Side-chain changes in a minibinder against an Archaeoglobaceae DUF371 protein

The target was a DUF371 domain-containing protein from Archaeoglobaceae: MGKILEVISAYGHENIKATHKTTFEITKEKELTPRGDCIIGVRADKSIRDVNEELKQILRNAERVEVVLRLPDYGLEERLFGFGSKKMSFEDENDVVVRKSDFVCGRTLLIRASKAARDLSREFVELLKDRKTIIEMLVIVEK

The starting binder was a 64-residue helical minibinder: MEEAMRIVAGYPELRRMLRKIARRAEEQGNTAVLERLEKAAKIFDKSGDQEWLRRVFEHLSRLV

Folding the sequences together gives this model.
């Protein structure tokens, strides 16, 4: 439908809760970080710093983008949207954070997002409680 | 797998899908698909969401 500008791949983890009301996060870290309830993927292949340059430009222009969270081994998806911001620095080496609020830090990919961790279906989250489950985050610009 | 079959026993379409996928996966030695079938069935047992399970089974059927 739209153009996929970025794909970030990560894995589940048995300690994922995904109950945070206002954010979700994907991280390159493997484990042992007491993450709290926003983590939905670990061992990511990319952090916010690693996203492609075309996407960074779109986000710096405060544009709206679509996101698909996908579990390819199960054929399941969750869809959401969010916005960029001029304030985004894309500096963090480990994390990507999506927020319902307007807050921007060095980890922030999207603000004013339509979903946070708590909004993902519990069936989706239960599948994420397995280190073998792959999760993909597709960032899409609509036409 | 016995538990997964018990869970879907009252749902004829889901039962047929599970049986077919599991038989093919067993013939192939595809333990990953068998594990995914069982996990999905157990989640369905708690949620009751038939359409969700059907979608997962349709996906897994393409892999065997």
């Amino acid at each position: 439908m739209g153009k996929i500008l970025e794909v970030i791949s990560a894995y589940g983890h048995e300690n994922i809760k995904a109950t945070h009301k206002t954010t979700f996060e994907i991280t390159k870290e493997k484990e042992l970080t007491p993450r709290g309830d926003c983590i939905i993927g670990v061992r990511a292949d990319k952090s916010i710093r690693d996203v492609n340059e075309e996407l960074k430009q779109i986000l710096r222009n405060a544009e709206r983008v679509e996101v698909v969270l996908r579990l390819p081994d199960y054929g399941l998806e969750e869809r959401l949207f969010g916005f960029g911001s001029k304030k985004m620095s894309f500096e963090d080496e480990n994390d990507v954070v999506v927020r319902k609020s307007d807050f921007v830090c060095g980890r922030t990919l999207l603000i004013r997002a339509s979903k946070a961790a708590r909004d993902l279906s519990r069936e989706f989250v239960e599948l994420l409680k397995d280190r073998k489950t792959i999760i993909e985050m597709l960032v899409i610009v609509e036409k | 797998m016995e538990e997964a079959m018990r869970i879907v026993a009252g749902y004829p379409e889901l039962r047929r899908m599970l049986r077919k996928i599991a038989r093919r996966a067993e013939e192939q030695g595809n333990t990953a698909v068998l594990e995914r079938l069982e996990k999905a069935a157990k989640i369905f047992d708690k949620s009751g969401d038939q359409e969700w399970l059907r979608r997962v089974f349709e996906h897994l059927s393409r892999l065997v």

The site was formed by two stretches of the target. One ran from Pro72, Asp73 and Tyr74 in a helix into Gly75 and Leu76 in a strand. The other comprised helical Glu123, Glu126 and Leu127, followed by Asp130 and Lys132 in a loop. The surface thus mixed hydrophobic side chains with mostly acidic ones, and the binder met it with its third and fourth helices and the loop between them. Nothing here was measured experimentally; all structures and binding effects are computational predictions.

Each mutant was made from, and compared with, the best design up to that point, called the template. In the first, binder Glu58 was changed to Arg, and the design ranked better. Neither side chain kept a steady contact with the target from this spot on helix 4, so the contacts did not explain the gain. Replacing a negative charge with a positive one may have suited the acidic site at a distance. Arg58 was carried forward.

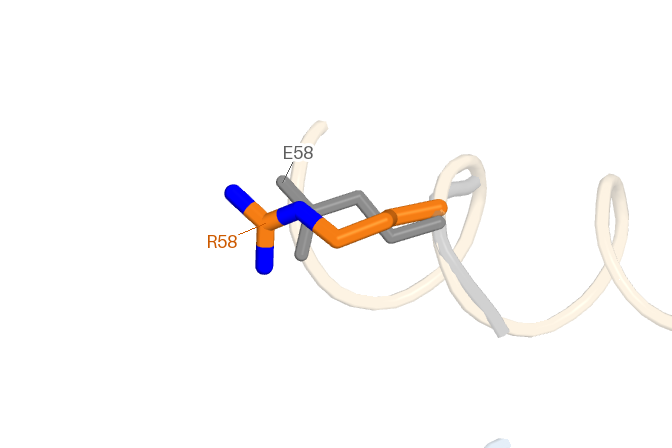
Binder Glu58 to Arg, with the old side chain in gray and the new in orange; target residues, blue in close-ups, are too distant to appear here. Here and below, any dashes link polar atoms that lie close in one sampled model; only those that persist from model to model count as bonds in the text.

Changing binder Trp52 to Phe, in helix 4, was predicted to be beneficial. The smaller ring lay against target Leu76, Glu123 and Leu127, just as the indole had, and binder Val56 now also reached target Tyr74. Less bulk may have let the helix settle more snugly onto the hydrophobic patch. Phe52 joined the template.

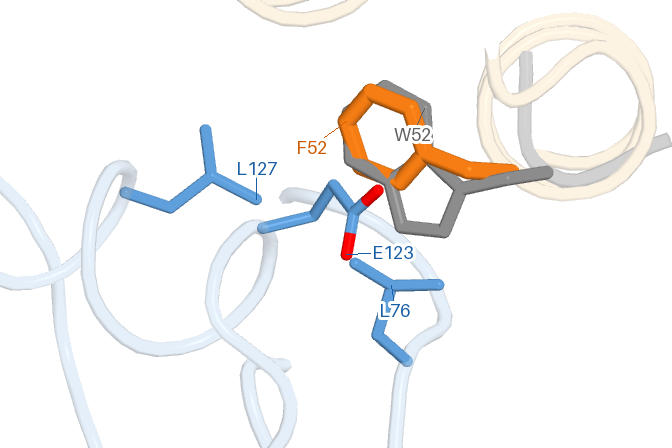
Binder Trp52 to Phe, beside target Leu76, Glu123 and Leu127.

With binder Arg36 changed to Thr, in helix 3, the modelled interaction became much weaker. The arginine had rested on target Asp73 and Tyr74 and formed a salt bridge with Asp73, whereas threonine touched only Tyr74. Binder Glu35 also lost its salt bridge to target Lys132, and binder Lys39 its packing against target Asp130. A short, branched side chain probably could not span the gap.

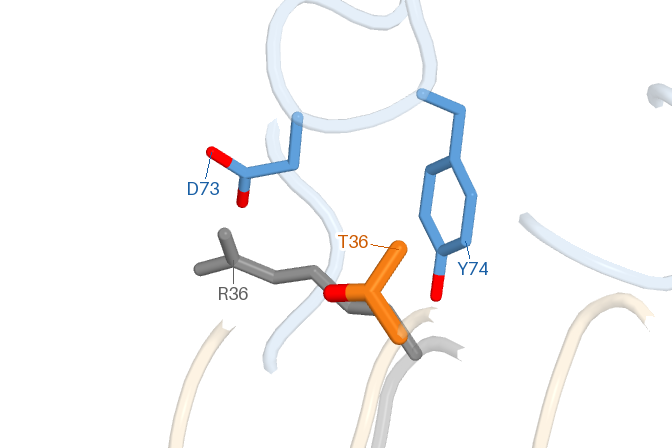
Binder Arg36 to Thr, with target Asp73 and Tyr74.

The mutant with binder Leu60 changed to Lys ranked far worse. This helix 4 leucine had only grazed target Asp73, and the lysine made a hydrogen bond to that residue's backbone, so the contacts alone did not account for the loss. Perhaps the leucine supported the binder's own packing, or the new bond did not repay the cost of drawing a charge out of water.

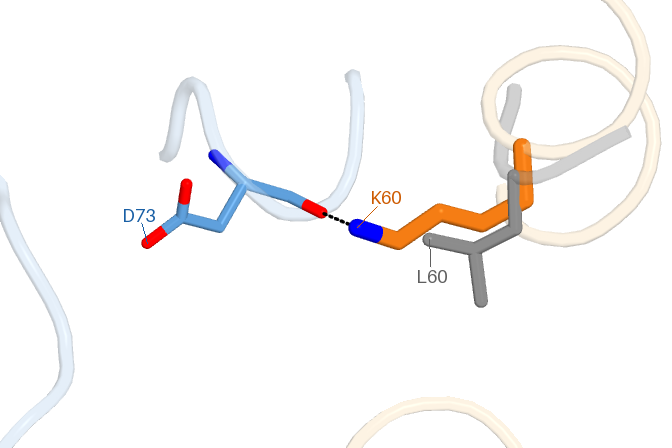
Binder Leu60 to Lys, near target Asp73.

Binder Arg36 to Lys was predicted to be neutral, and the template kept its arginine. Lysine still lay along target Asp73 and Tyr74, although the salt bridge to Asp73 disappeared, as did the one between binder Glu35 and target Lys132. Set beside the threonine result, this suggested that reach and packing at position 36 mattered more than either ion pair.

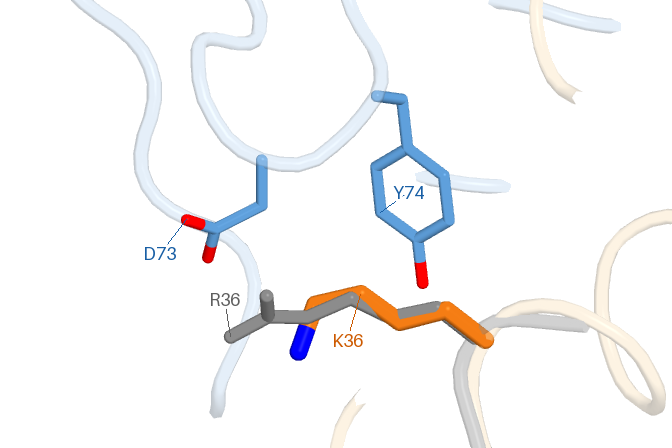
Binder Arg36 to Lys, with target Asp73 and Tyr74.

Changing binder Val56 to Leu was predicted to be strongly deleterious. From helix 4, the valine had fitted against target Tyr74 and Leu76. The leucine mutant could not be placed on the target with confidence, leaving no new contacts to interpret. Since both residues are hydrophobic, the likely problem was shape, with too little room for the longer side chain.

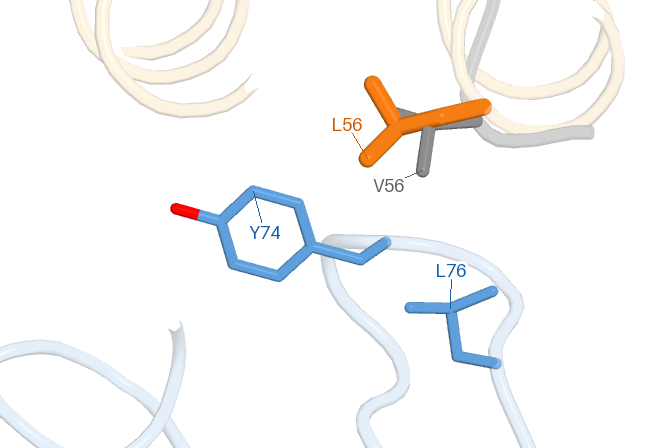
Binder Val56 to Leu, with target Tyr74 and Leu76.

In the binder loop between helices 3 and 4, Asp49 to Asn strengthened the modelled interaction. The aspartate had held its negative charge close to that of target Glu123. Asparagine, nearly the same size but neutral, packed against Glu123 and hydrogen-bonded to it, apparently turning a repulsion into an attraction. The gain came despite loss of the salt bridge from binder Glu35 to target Lys132. The template now carried Asn49, Phe52 and Arg58.

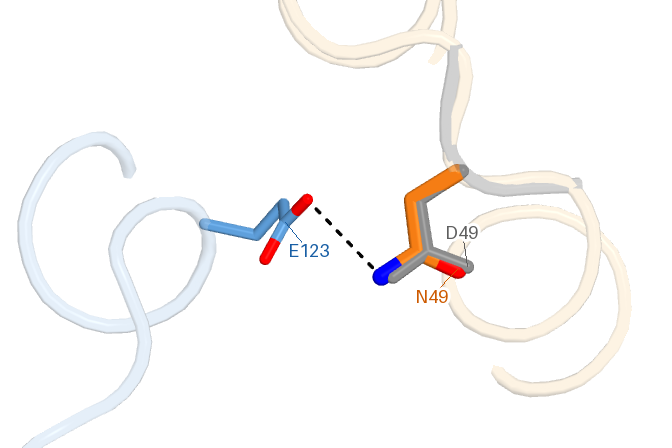
Binder Asp49 to Asn, next to target Glu123.

Binder Lys39 to Glu, a charge reversal in helix 3, ranked worse. The lysine had lain across target Leu127 and Asp130 and paired its charge with Asp130. Glutamate lost that pairing and merely brushed target Tyr74 and Leu127, as might be expected of an acid facing another acid.

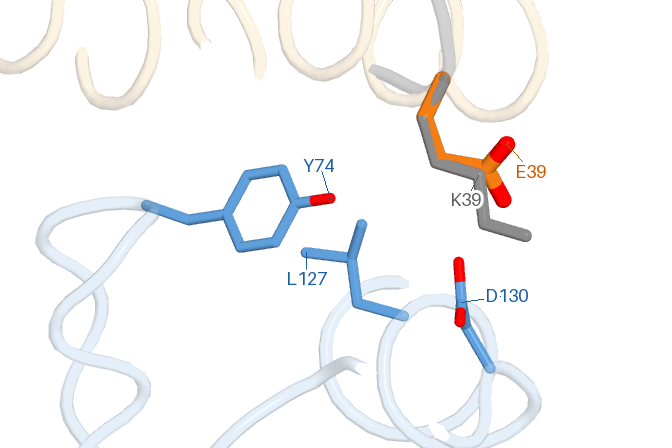
Binder Lys39 to Glu, with target Tyr74, Leu127 and Asp130.

A double mutant combined binder Lys39 to Asn with Asn49 to Tyr, and it ranked far worse. Asn39 hydrogen-bonded to target Tyr74 but gave up the lysine's contacts with Leu127 and Asp130. Tyr49 still leaned on target Glu123, without the hydrogen bond. The salt bridge from binder Glu35 to target Lys132 returned but did not compensate. Both positions lost a plausible anchor, and the drop could not be assigned to either alone.

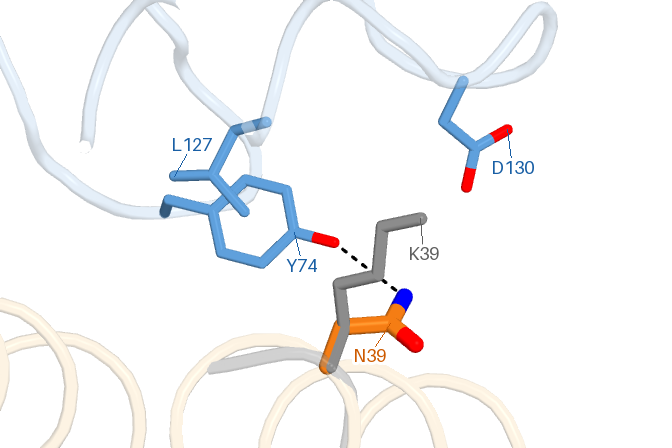
Binder Lys39 to Asn, with target Tyr74, Leu127 and Asp130.

Changing binder Ser61 to Ala, near the end of helix 4, left the ranking about the same and was not adopted. Neither residue engaged the target consistently. Binder Glu35 regained its salt bridge to target Lys132, a further sign that this pair could come and go with little consequence.

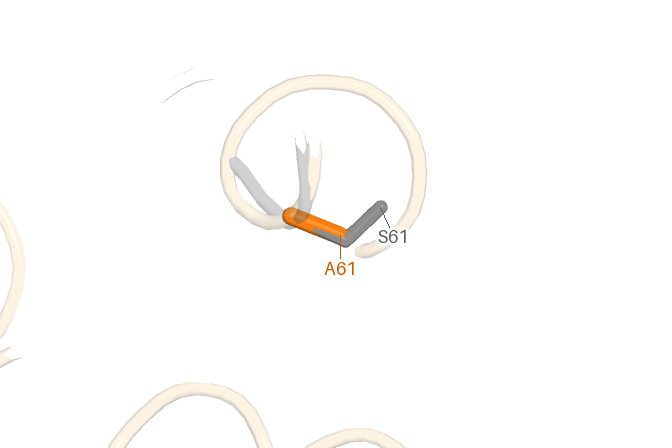
Binder Ser61 to Ala, with no target residue near enough to draw.

Binder Glu38 to Lys was predicted to be neutral. This helix 3 position had no lasting contact with the target in either form, and Glu38 stayed. The shift in charge matched that at position 58, so making the binder more positive was evidently not enough in itself.

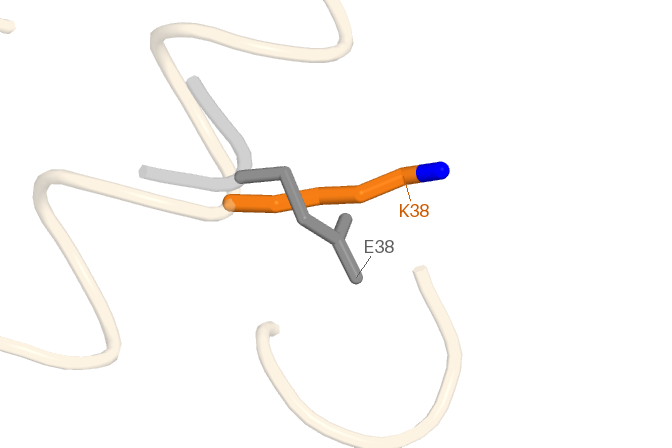
Binder Glu38 to Lys, with no target residue within drawing distance.

When binder Leu53 was changed to Ala, the modelled interaction was essentially unchanged. Although it adjoined Phe52 in helix 4, the position made no steady contact with the target before or after, which may be why the smaller side chain was tolerated. The template retained Leu53.

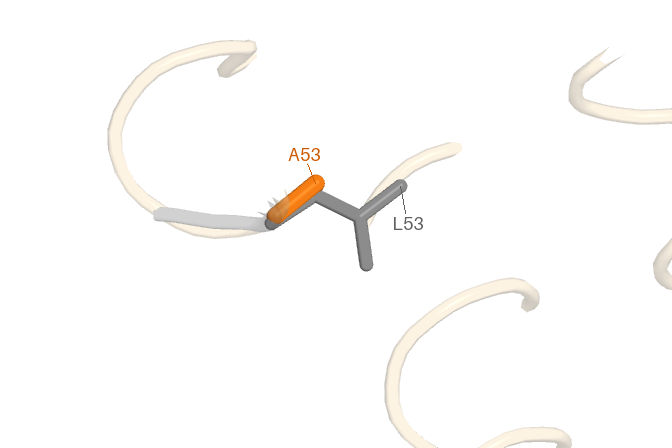
Binder Leu53 to Ala, with the target too distant to be shown.

Binder His59 to Asn weakened the modelled interaction. The histidine, in helix 4, had hydrogen-bonded to the backbone of target Pro72 while resting on Tyr74 and Gly75. Asparagine preserved that packing but bonded to the backbone of Asp73 instead. The ring may have offered better bonding geometry or a broader surface than the small amide.

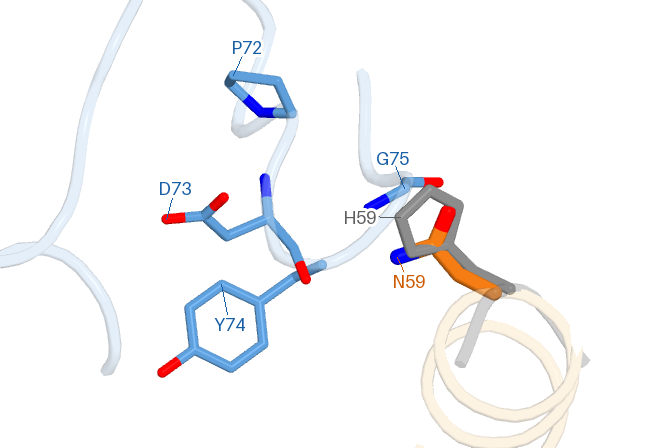
Binder His59 to Asn, with target Pro72, Asp73, Tyr74 and Gly75.

Changing binder Ile43 to Arg, in helix 3, gave a mutant that ranked far worse. Isoleucine had nestled among target Glu123, Glu126 and Leu127, and with arginine no reliable arrangement of the complex emerged. The neighbouring glutamates might seem to invite a positive charge, but their nonpolar stems, together with Leu127, probably formed a seat for a compact hydrophobic residue.

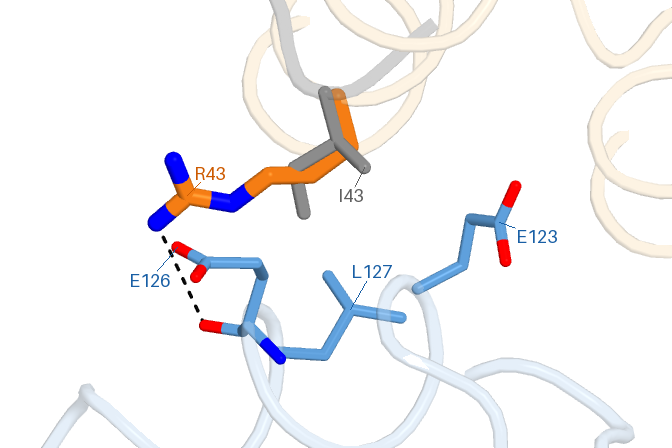
Binder Ile43 to Arg, with target Glu123, Glu126 and Leu127.

Binder Ile43 to Phe was predicted to be highly deleterious as well. The isoleucine's packing against the target helix again gave way to an uncertain placement of the binder. Hydrophobicity alone therefore seemed insufficient, and the greater size shared by phenylalanine and arginine was the simplest explanation for both results.

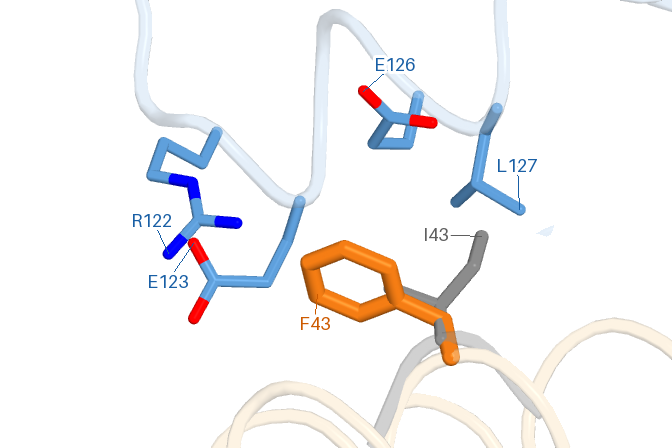
Binder Ile43 to Phe, with target Arg122, Glu123, Glu126 and Leu127.

The mutant with binder Lys42 changed to Ala ranked about level with the template and was set aside. Unlike its helix 3 neighbour Ile43, the lysine had no persistent partner on the target, and alanine found none either.

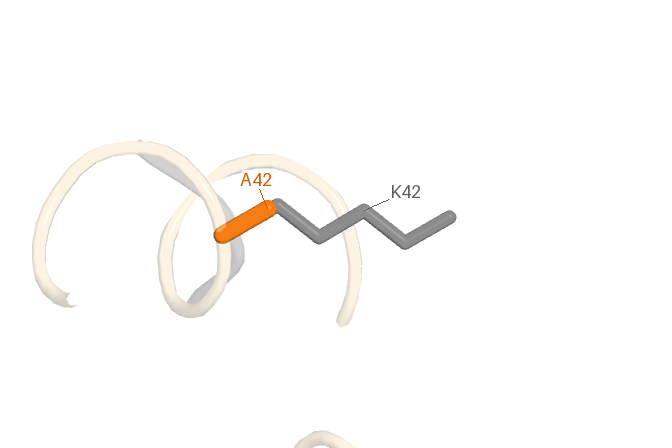
Binder Lys42 to Ala, with no target residue close enough to appear.

Binder Ala41 to Val made no appreciable difference to the modelled interaction. Neither side chain held a contact with the target, so the added bulk on helix 3 presumably fell outside the interface. Ala41 was kept.

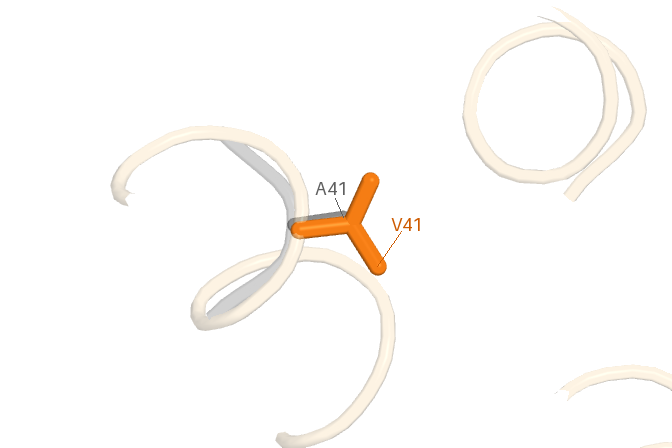
Binder Ala41 to Val, with no target residue in drawing range.

For binder Arg55 to Gln, in helix 4, the predicted effect was neutral. Both side chains lay against target Leu76, and glutamine added a hydrogen bond to the backbone of target Gly75. That bond may have been worth little, or may have offset the lost charge. Arg55 remained in the template.

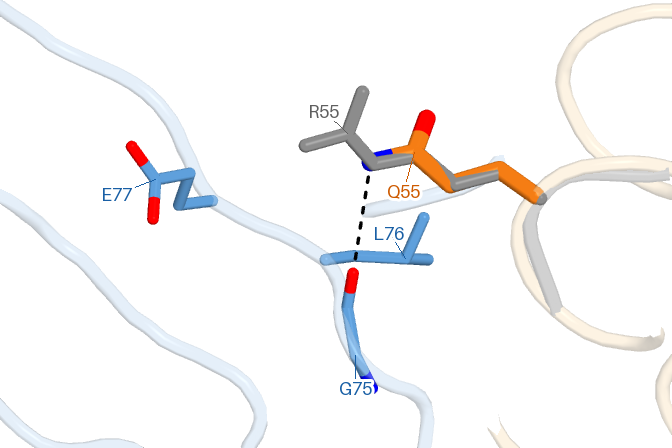
Binder Arg55 to Gln, with target Gly75, Leu76 and Glu77.

Binder Glu35 to Tyr and Arg36 to Tyr, made together in helix 3, ranked better and were both kept. Glu35 had by then only skimmed target Lys132, whereas Tyr35 packed against it and hydrogen-bonded to target Asp130. Tyr36 maintained the packing against target Asp73 and Tyr74, with a hydrogen bond to Asp73 replacing the salt bridge. Binder Lys39 also gained contact with target Tyr74. Tyrosine plausibly suited both spots by offering a broad ring and a hydroxyl able to reach a carboxylate, but neither change was tested alone, so the credit belonged to the pair.

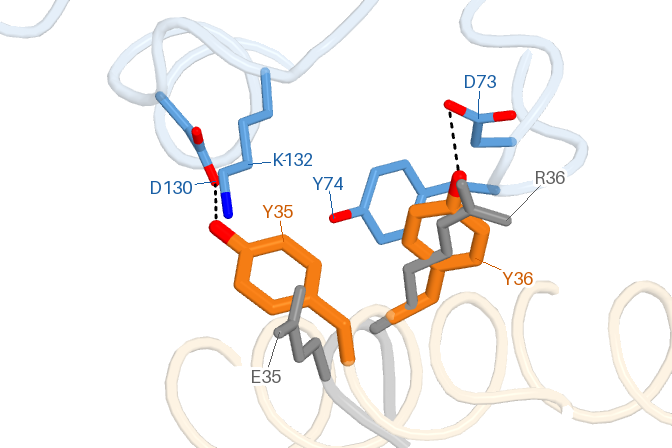
Binder Glu35 to Tyr and Arg36 to Tyr, with target Asp73, Tyr74, Asp130 and Lys132.

That mutant was the best design overall, differing from the start by Tyr35, Tyr36, Asn49, Phe52 and Arg58. It ranked far better than the starting binder, and its interface was predicted with confidence. Its sequence was: MEEAMRIVAGYPELRRMLRKIARRAEEQGNTAVLYYLEKAAKIFDKSGNQEFLRRVFRHLSRLV

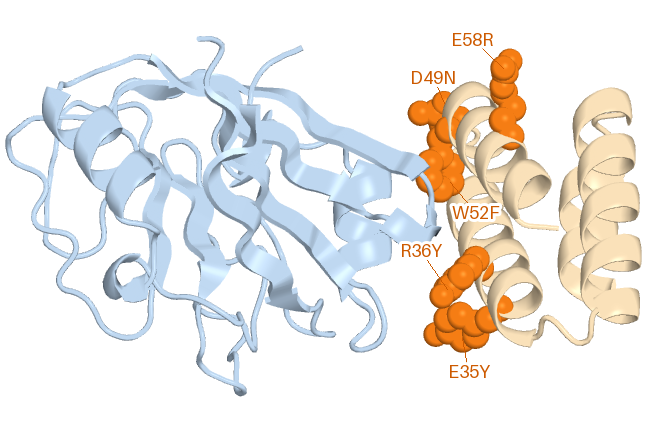
The final complex, with the target in pale blue, the binder in pale orange and side chains that differ from the start as orange spheres.

Taken together, the predictions favored a closely fitted hydrophobic centre, with binder Ile43 against target Glu123, Glu126 and Leu127, binder Phe52 against target Leu76 and Leu127, and binder Val56 against target Tyr74 and Leu76. Each larger side chain examined at these positions ranked worse, by a wide margin at 43 and 56.

Around that centre, they favored binder residues matched to the target's acids and backbone: Lys39 paired with Asp130, a small neutral hydrogen-bond donor at 49 joining Ser47 at Glu123, and His59 reaching the backbone of Pro72. Binder position 36 did best with enough length to cover target Asp73 and Tyr74, and tyrosines at 35 and 36 were favored as a pair. Arg58 and Leu60 were preferred for reasons the contacts left unclear, while the changes tried at binder positions 38, 41, 42, 53, 55 and 61 were neutral. The predictions argued against acids at 39 and 49, a short side chain at 36, lysine at 60, extra bulk in the centre, and treating a new hydrogen bond as a gain in itself.